The target is an XRE family transcriptional regulator from Idiomarinaceae.

Target sequence: MSSSKVSECLQVLGALIKRTRAKRMDQEEFALRVGCSSKTVSRMELGQPVNSETLLQALELLGLIDDFIITAEQQLKLAATNPSRHRAGADPDKDFPNDF

Starting binder sequence: PSPGEKAVAGLLLILQIMNIRELVKERAPAAEINAAVDKALRTVDEHVREGHIDEAEAEQWRRQIEQLRRPQ

Structure prediction before any mutation:
Amino acid sequence: MSSSKVSECLQVLGALIKRTRAKRMDQEEFALRVGCSSKTVSRMELGQPVNSETLLQALELLGLIDDFIITAEQQLKLAATNPSRHRAGADPDKDFPNDF
Amino acid sequence: PSPGEKAVAGLLLILQIMNIRELVKERAPAAEINAAVDKALRTVDEHVREGHIDEAEAEQWRRQIEQLRRPQ
């Protein structure tokens, strides 16, 4: 089961939502824009489970979906420039010998 | 590990990097930023031990995470 990593994801997402939201608006205003209660905002910011549509709407409103894409793309660019990167973790001659 | 477990493992690292980048942007204390960097590096080590990423992938993550470290 990967439930502990999922919980860690929710905790990091909650922290990101809280800090990003706090720069722009209070919890009550944020709840109105997302379409949920202020109590739901508090639960989400603590990393507690909420309705997935509510979570995604919060992330989109704060621009965190875009930040995720940018961060993931930066990881891909670093991988492309790493000269030691080969076919990661594979030995092509042993697992997939081309000459046979 | 299942493809879903590997995806969640990658997601966690991306979110930790986003969190560190926000701390840097907000000019959080270097100690706080570096604690988050160290936590992300420990997560990379866990992912290797759990078989979610190999050492080549781990080095790519470590390189990206280490760039965020701040001098104290």
């Amino acid at each position: 089961m990967s439930s502990s990593k999922v919980s860690e994801c929710l905790q990091v997402l909650g922290a990101l939502i809280k800090r990003t939201r706090a720069k722009r608006m209070d919890q009550e205003e944020f709840a109105l824009r997302v379409g949920c209660s202020s109590k739901t905002v508090s639960r989400m910011e603590l990393g507690q489970p909420v309705n997935s549509e509510t979570l995604l709407q919060a992330l989109e409103l704060l621009g965190l979906i875009d930040d995720f894409i940018i961060t993931a793309e930066q990881q891909l660019k670093l991988a492309a420039t790493n000269p030691s990167r080969h076919r990661a973790g594979a030995d092509p001659d042993k697992d997939f010998p081309n000459d046979f | 590990p299942s493809p879903g477990e590997k995806a969640v493992a990658g997601l966690l690292l991306i979110l930790q990097i986003m969190n560190i980048r926000e701390l840097v942007k907000e000019r959080a204390p270097a100690a706080e930023i570096n604690a988050a960097v160290d936590k992300a590096l420990r997560t990379v080590d866990e992912h290797v031990r759990e078989g979610h990423i190999d050492e080549a992938e781990a080095e790519q993550w470590r390189r990206q995470i280490e760039q965020l470290r701040r001098p104290q």

Every structure and outcome described here is a computational prediction, and none comes from an assay.

## Positions 12 and 14

In the binder's first helix, Leu12 rests against target Glu8 and Cys9, and Ile14 against target Phe68, Thr71 and Ala72. With methionine in place of Leu12 and lysine in place of Ile14, is predicted binding tightened or loosened?

Greatly loosened, so the starting design remains the parent, the best design so far. The candidate finds no reliable placement on the target. Burying a charged lysine in a largely nonpolar patch is probably costly, though methionine may share the blame.

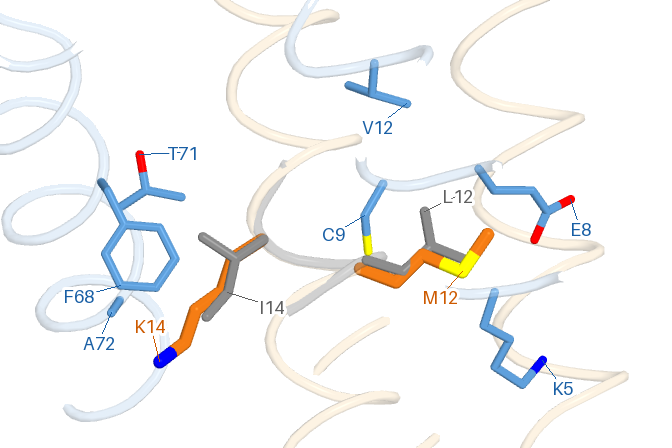
Methionine in place of Leu12 and lysine in place of Ile14 near target Glu8, Cys9 and Phe68, with old side chains gray, new ones orange and target residues blue. The close-ups each come from a single predicted structure, whose polar contacts are dashed; the discussion ignores those that don't recur across predictions.

## Positions 8 and 21

On the same helix, Val8 lies against target Lys5 and Val6, while Arg21 hydrogen-bonds to target Thr71 and Gln74. Do methionine in place of Val8 and isoleucine in place of Arg21 weaken or strengthen the modelled grip?

They weaken it severely, and the parent stays. Again, no dependable bound arrangement emerges. Isoleucine cannot make arginine's hydrogen bonds, and methionine may be too long for valine's spot; either could be responsible.

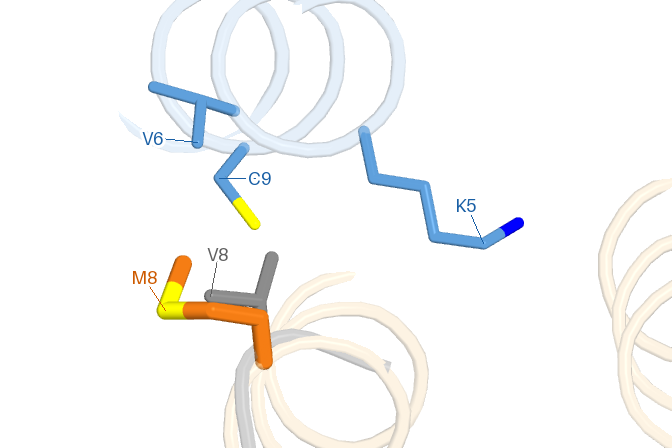
Methionine in place of Val8, with target Lys5, Val6 and Cys9.

## Position 47

His47, in the binder's second helix, leans on target Lys5. What does aspartate in place of His47 do to predicted affinity?

It leaves it about the same, and the mutation is not kept. Asp47 forms a salt bridge with that lysine, but an exposed charge pair may be worth little more than the contact it replaces.

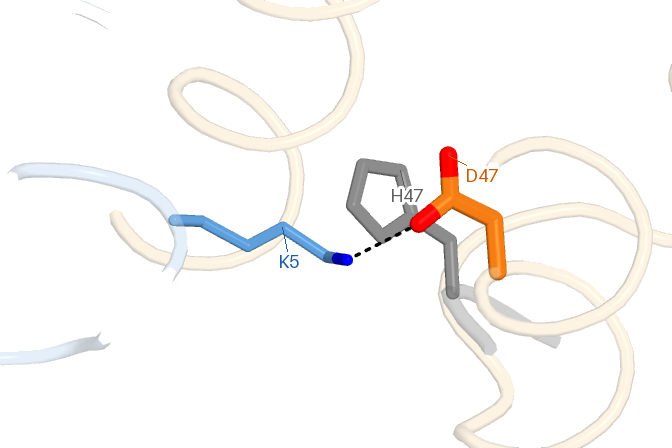
Aspartate in place of His47, with target Lys5.

## Positions 17 and 22

In the first helix, Ile17 touches target Thr71, and Glu22 touches target Leu16 while sitting near the like charge of target Asp67. Should we expect tyrosine in place of Ile17 and alanine in place of Glu22 to boost binding?

No, expect little change, so the parent stands. Tyr17 still meets target Thr71, Ala22 only grazes target Leu16, and binder Arg21 loses its bond to target Gln74. Relief from repulsion may be offset by lost contact.

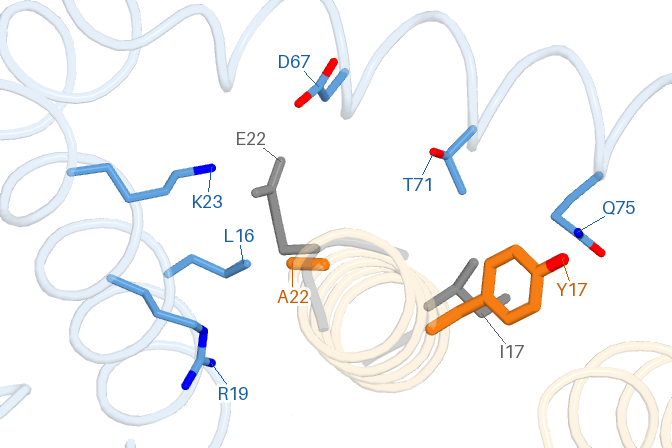
Tyrosine in place of Ile17 and alanine in place of Glu22, with target Leu16, Asp67 and Thr71.

## Positions 60 and 63

In the binder's third helix, Gln60 brushes target Gln75, Ala79 and Asn82, and Arg63 has no lasting partner. Would asparagine in place of Gln60 and lysine in place of Arg63 be expected to raise or lower binding?

Neither, most likely, and both are dropped. Asn60 contacts target Leu78 and hydrogen-bonds to target Asn82, while Lys63 stays free. These peripheral contacts apparently count for little.

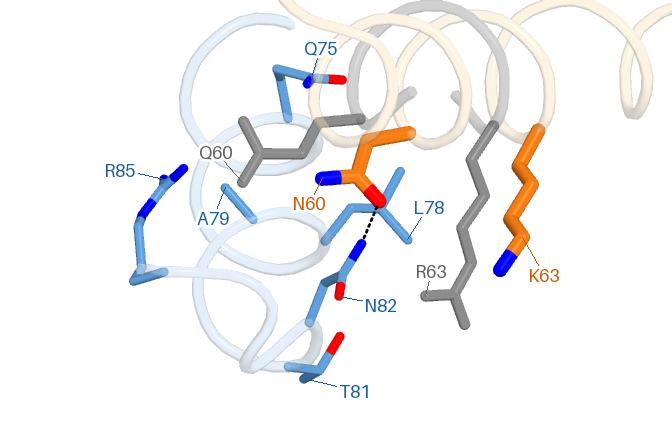
Asparagine in place of Gln60 and lysine in place of Arg63, with target Leu78, Ala79 and Asn82.

## Positions 19 and 52

Asn19, in the first helix, touches target Leu16 and hydrogen-bonds to target Arg19; the binder's loop residue His52 skims target Lys5. With aspartate in place of Asn19 and leucine in place of His52, where does the candidate stand in predicted binding?

Level with the parent, which remains. Asp19 meets target Val12 and Leu16 and forms a salt bridge with target Arg19, while Leu52 skims the same lysine. The bridge may only repay the cost of putting charge beside nonpolar residues.

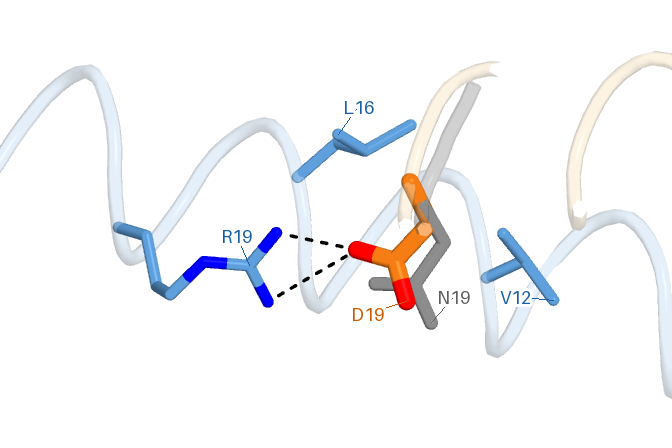
Aspartate in place of Asn19, with target Val12, Leu16 and Arg19.

## Position 19

The parent still has Asn19 against target Leu16 and bonded to target Arg19. With tyrosine in place of Asn19, is modelled binding tightened or loosened?

Tightened, and this candidate becomes the parent. Tyr19 gives up the hydrogen bond but spreads across target Ala15, Leu16 and Arg19, and binder Glu32 gains a salt bridge with that arginine. The broad ring probably covers this largely nonpolar surface better than a small amide can.

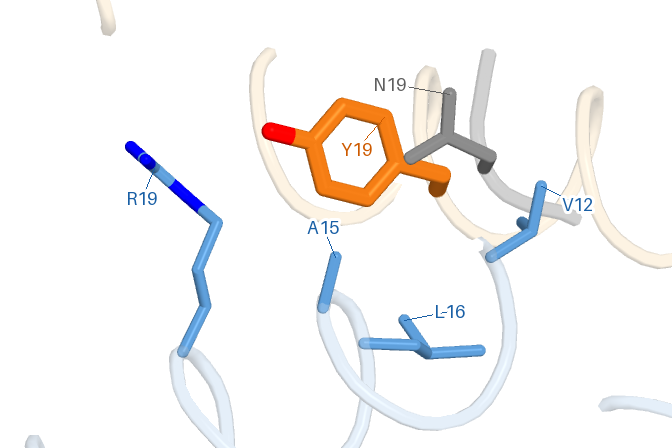
Tyrosine in place of Asn19, with target Ala15, Leu16 and Arg19.

## Positions 22 and 32

Binder Glu22 now touches target Leu16 and pairs with target Lys23, while Glu32, in the second helix, pairs with target Arg19. Do leucine in place of Glu22 and tryptophan in place of Glu32 weaken or strengthen the predicted grip?

They strengthen it, and both pass into the new parent. The binder shifts, Leu22 settles against target Leu16 and Arg19, and Trp32 only grazes that arginine. Nonpolar contact seems to outweigh the lost salt bridges, although neither mutation is tested alone here.

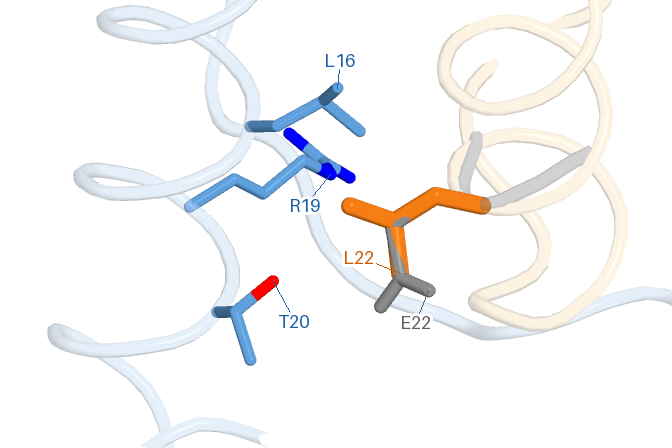
Leucine in place of Glu22, with target Leu16, Arg19 and Thr20.

## Position 32

The binder's Trp32 has only that light contact with target Arg19. What does isoleucine in place of Trp32 do to computed affinity?

It leaves it essentially alone, and tryptophan stays. Ile32 makes no persistent contact, so the large ring appears dispensable. This hints that Leu22, or removing Glu32, matters more to the preceding gain.

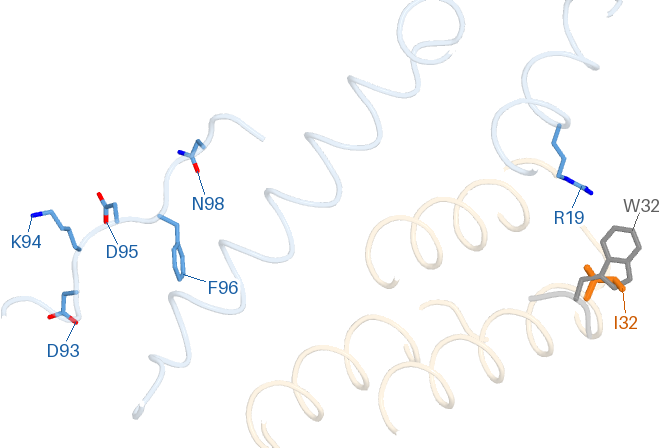
Isoleucine in place of Trp32, with target Arg19 and the stretch from Asp93 to Asn98.

## Positions 50 and 63

Glu50, in the second helix, forms a salt bridge with target Lys5, while binder Arg63 remains unengaged. Should we expect valine in place of Glu50 and lysine in place of Arg63 to boost binding?

No, expect a decline, so the parent is kept. The binder shifts, Val50 has no stable contact, and Lys63 just reaches target Asn82 and Pro83. The missing salt bridge is the likeliest cause, since valine has no charge to offer the lysine.

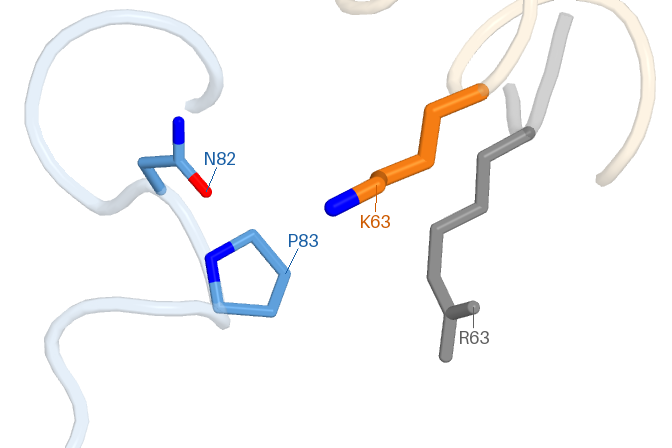
Lysine in place of Arg63, with target Asn82 and Pro83.

## Positions 15 and 19

Midway along the first helix, Leu15 nestles against target Cys9, Val12 and Leu13, and Tyr19 covers target Ala15, Leu16 and Arg19. Would arginine in place of Leu15 and glutamate in place of Tyr19 be expected to raise or lower binding?

Lower it sharply, and neither is kept. The candidate has no trustworthy docked position. Both mutations put charge where nonpolar surfaces meet, which probably disrupts the core of the interface.

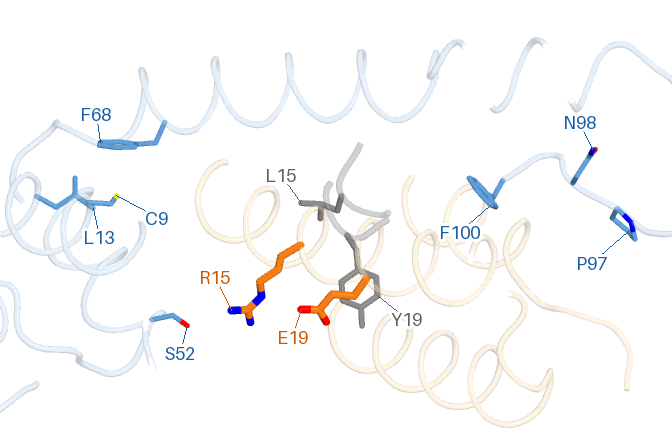
Arginine in place of Leu15 and glutamate in place of Tyr19, with target Cys9, Leu13 and Phe68.

## Position 63

Binder Arg63 has no regular contact with the target. With only lysine in place of Arg63, where does the candidate stand in predicted binding?

Level with the parent, which carries on. Lys63 is just as unengaged. Because this mutation is harmless alone, the earlier decline points to valine in place of Glu50.

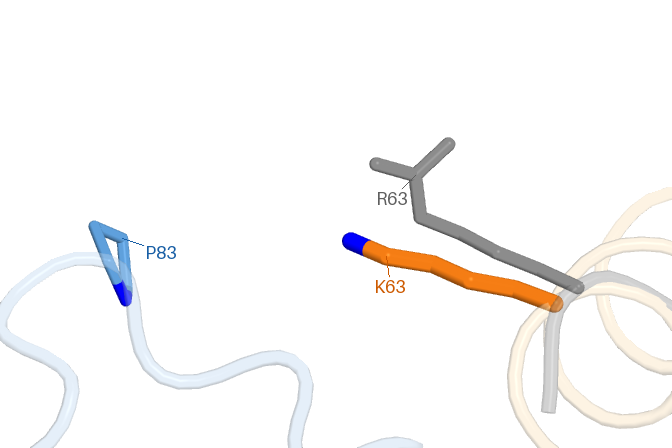
Lysine in place of Arg63, with target Pro83.

## Positions 15 and 35

Binder Leu15 sits against target Cys9, Val12 and Leu13, while Ala35, in the second helix, has no steady partner. With phenylalanine in place of Leu15 and arginine in place of Ala35, is predicted binding tightened or loosened?

Seemingly neither, so the parent is unchanged. Phe15 keeps leucine's contacts and reaches target Phe68, while Arg35 stays free. The binder shifts and its Leu11 loses target Cys9, so the site seems to accommodate a larger nonpolar group without rewarding it.

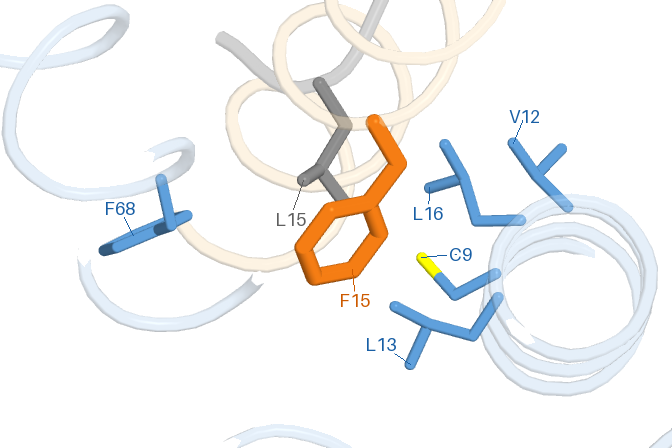
Phenylalanine in place of Leu15, with target Cys9, Val12, Leu13 and Phe68.

## Positions 19 and 32

Binder Tyr19 lies over target Ala15, Leu16 and Arg19, and binder Trp32 brushes that arginine. Do aspartate in place of Tyr19 and glutamate in place of Trp32 weaken or strengthen the modelled grip?

They weaken it, and both are discarded. Asp19 touches target Leu16 and forms a salt bridge with target Arg19, but Glu32 finds no partner and the binder shifts. Losing tyrosine's broad coverage probably costs more than the bridge returns, though Glu32 may contribute.

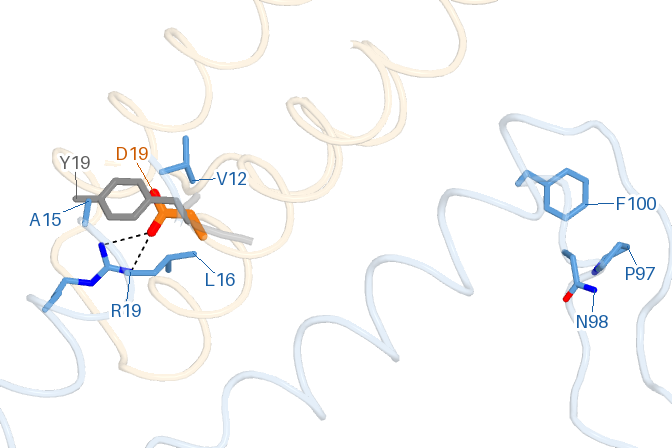
Aspartate in place of Tyr19, with target Ala15, Leu16 and Arg19.

## Positions 25 and 27

Neither Lys25, late in the binder's first helix, nor Arg27, in the following loop, holds on to the target. What do tryptophan in place of Lys25 and alanine in place of Arg27 do to predicted affinity?

They leave it much as it is, and the parent remains. The binder shifts, Trp25 grazes target Lys23, and Ala27 stays clear. Both positions seem too peripheral to matter much.

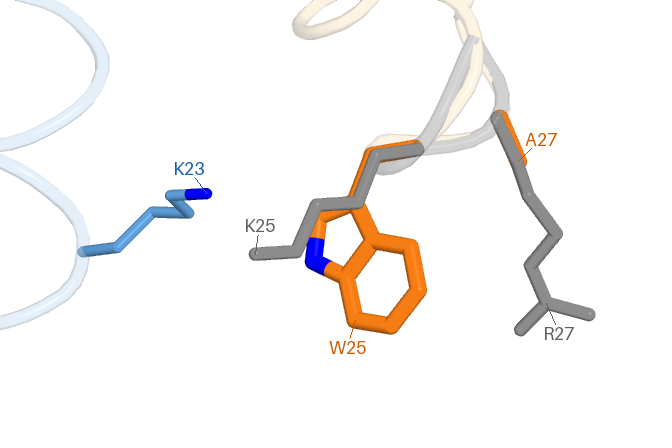
Tryptophan in place of Lys25 and alanine in place of Arg27, with target Lys23.

## Position 12

Binder Leu12 rests against target Glu8 and Cys9. Should we expect histidine in place of Leu12 to boost binding?

No, expect a steep decline, so leucine stays. His12 touches the same residues, but binder Val8 loses target Val6 and binder His47 loses a hydrogen bond to target Lys5. These changes hardly explain so large a drop; perhaps a rigid, polar ring is poorly suited to burial here.

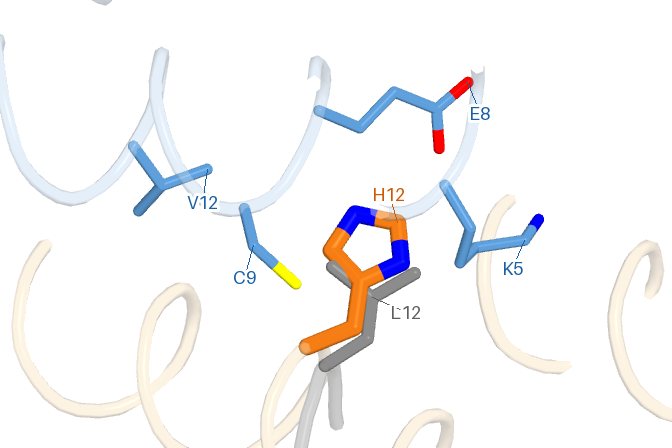
Histidine in place of Leu12, with target Lys5, Glu8, Cys9 and Val12.

## Positions 27 and 52

In the binder's loops, Arg27 is unengaged and His52 now leans on target Lys5. Would glutamate in place of Arg27 and leucine in place of His52 be expected to raise or lower binding?

Neither, most likely, and the parent stands. Glu27 makes no lasting contact, and Leu52 takes over histidine's contact with the lysine, so little changes at either site.

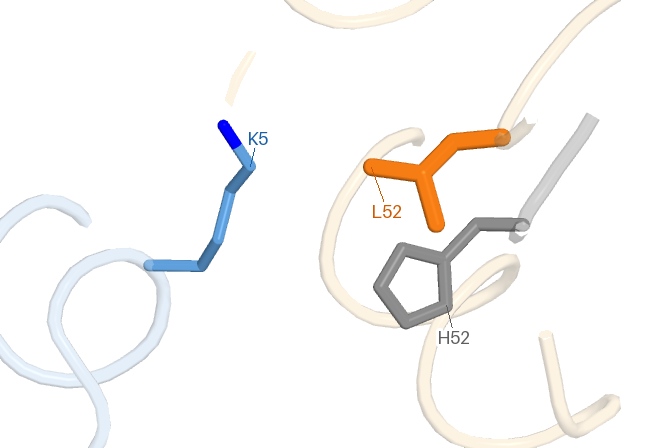
Leucine in place of His52, with target Lys5.

## Positions 10 and 52

Gly10, in the first helix, has no steady target contact, while binder His52 lies against target Lys5. With threonine in place of Gly10 and leucine in place of His52, where does the candidate stand in predicted binding?

Ahead, and it becomes the parent. Thr10 stays off the target and Leu52 only skims the lysine. However, the binder shifts: its Leu15 reaches target Phe68, its Met18 meets target Leu64, and its Glu46 pairs with target Lys5. Leu52 brings no gain in earlier pairings, so replacing a flexible glycine may steady the helix, but Thr10 is never tested alone.

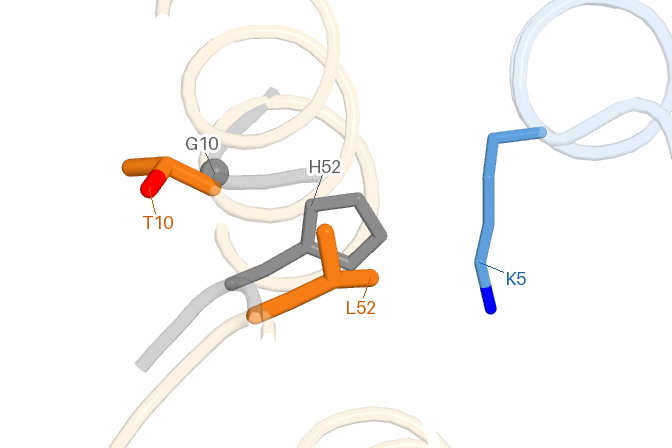
Threonine in place of Gly10 and leucine in place of His52, with target Lys5.

## Positions 17 and 19

Binder Ile17 now contacts target Gln75, and Tyr19 still covers target Ala15, Leu16 and Arg19. With alanine in place of Ile17 and arginine in place of Tyr19, is predicted binding tightened or loosened?

Loosened, by the look of it, so the parent is retained. Ala17 just reaches target Thr71, and the new arginine only brushes target Val12, Ala15 and Leu16. Both lose close contact, and placing a positive charge near target Arg19 may add to the cost.

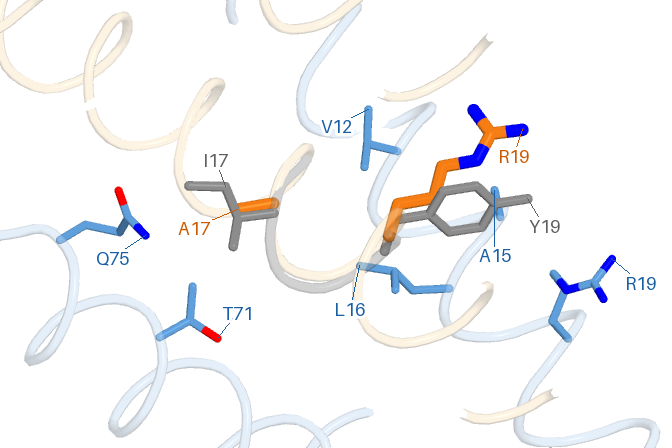
Alanine in place of Ile17 and arginine in place of Tyr19, with target Ala15, Leu16, Arg19 and Thr71.

## What the target wants

The best design overall carries threonine in place of Gly10, tyrosine in place of Asn19, leucine in place of Glu22, tryptophan in place of Glu32 and leucine in place of His52. It is predicted to bind far better than the starting design, with a confidently modelled interface.

Final binder sequence: PSPGEKAVATLLLILQIMYIRLLVKERAPAAWINAAVDKALRTVDEHVREGLIDEAEAEQWRRQIEQLRRPQ

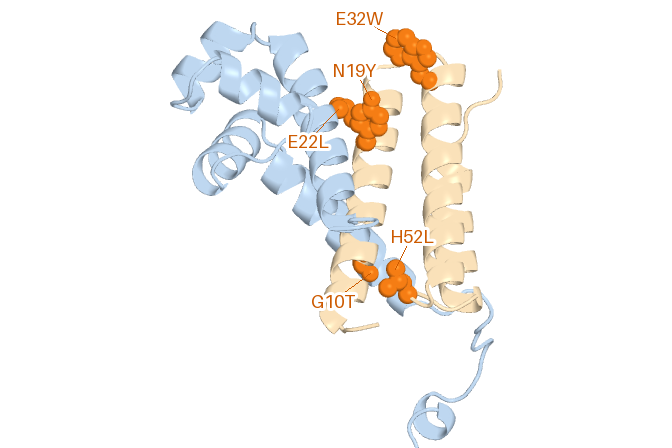
The final complex, with the target pale blue, the binder pale orange and side chains that differ from the start as orange spheres.

The predictions favor a nonpolar face on the binder's first helix. Val8, Leu11, Leu12, Ile14, Leu15 and Met18 cover a target surface built around Val6, Cys9, Val12, Leu13, Leu16 and Phe68. Position 12 prefers leucine to histidine, while position 15 appears to accept leucine or phenylalanine. Tyrosine at 19, the only gain traced to a single mutation, extends this face over target Ala15, Leu16 and Arg19, and leucine at 22 appears to complement it.

Around that core, the models favor keeping polar partners: binder Glu50 for target Lys5, supported by Glu46 and His47; binder Glu26 for target Arg19 and Lys23; and binder Arg21 for target Gln74. Binder Trp61 and Gln64 add contact with target Gln75 and Leu78. Threonine at 10 may help indirectly, while positions 25, 27, 35 and 63 appear tolerant.

The predictions argue against putting charge at binder positions 14 and 15, trading Tyr19 for a charged residue, or removing the acid at 50, though these lessons come from paired mutations. A new salt bridge does not by itself assure a predicted gain; covering the target's nonpolar surface looks the more promising route.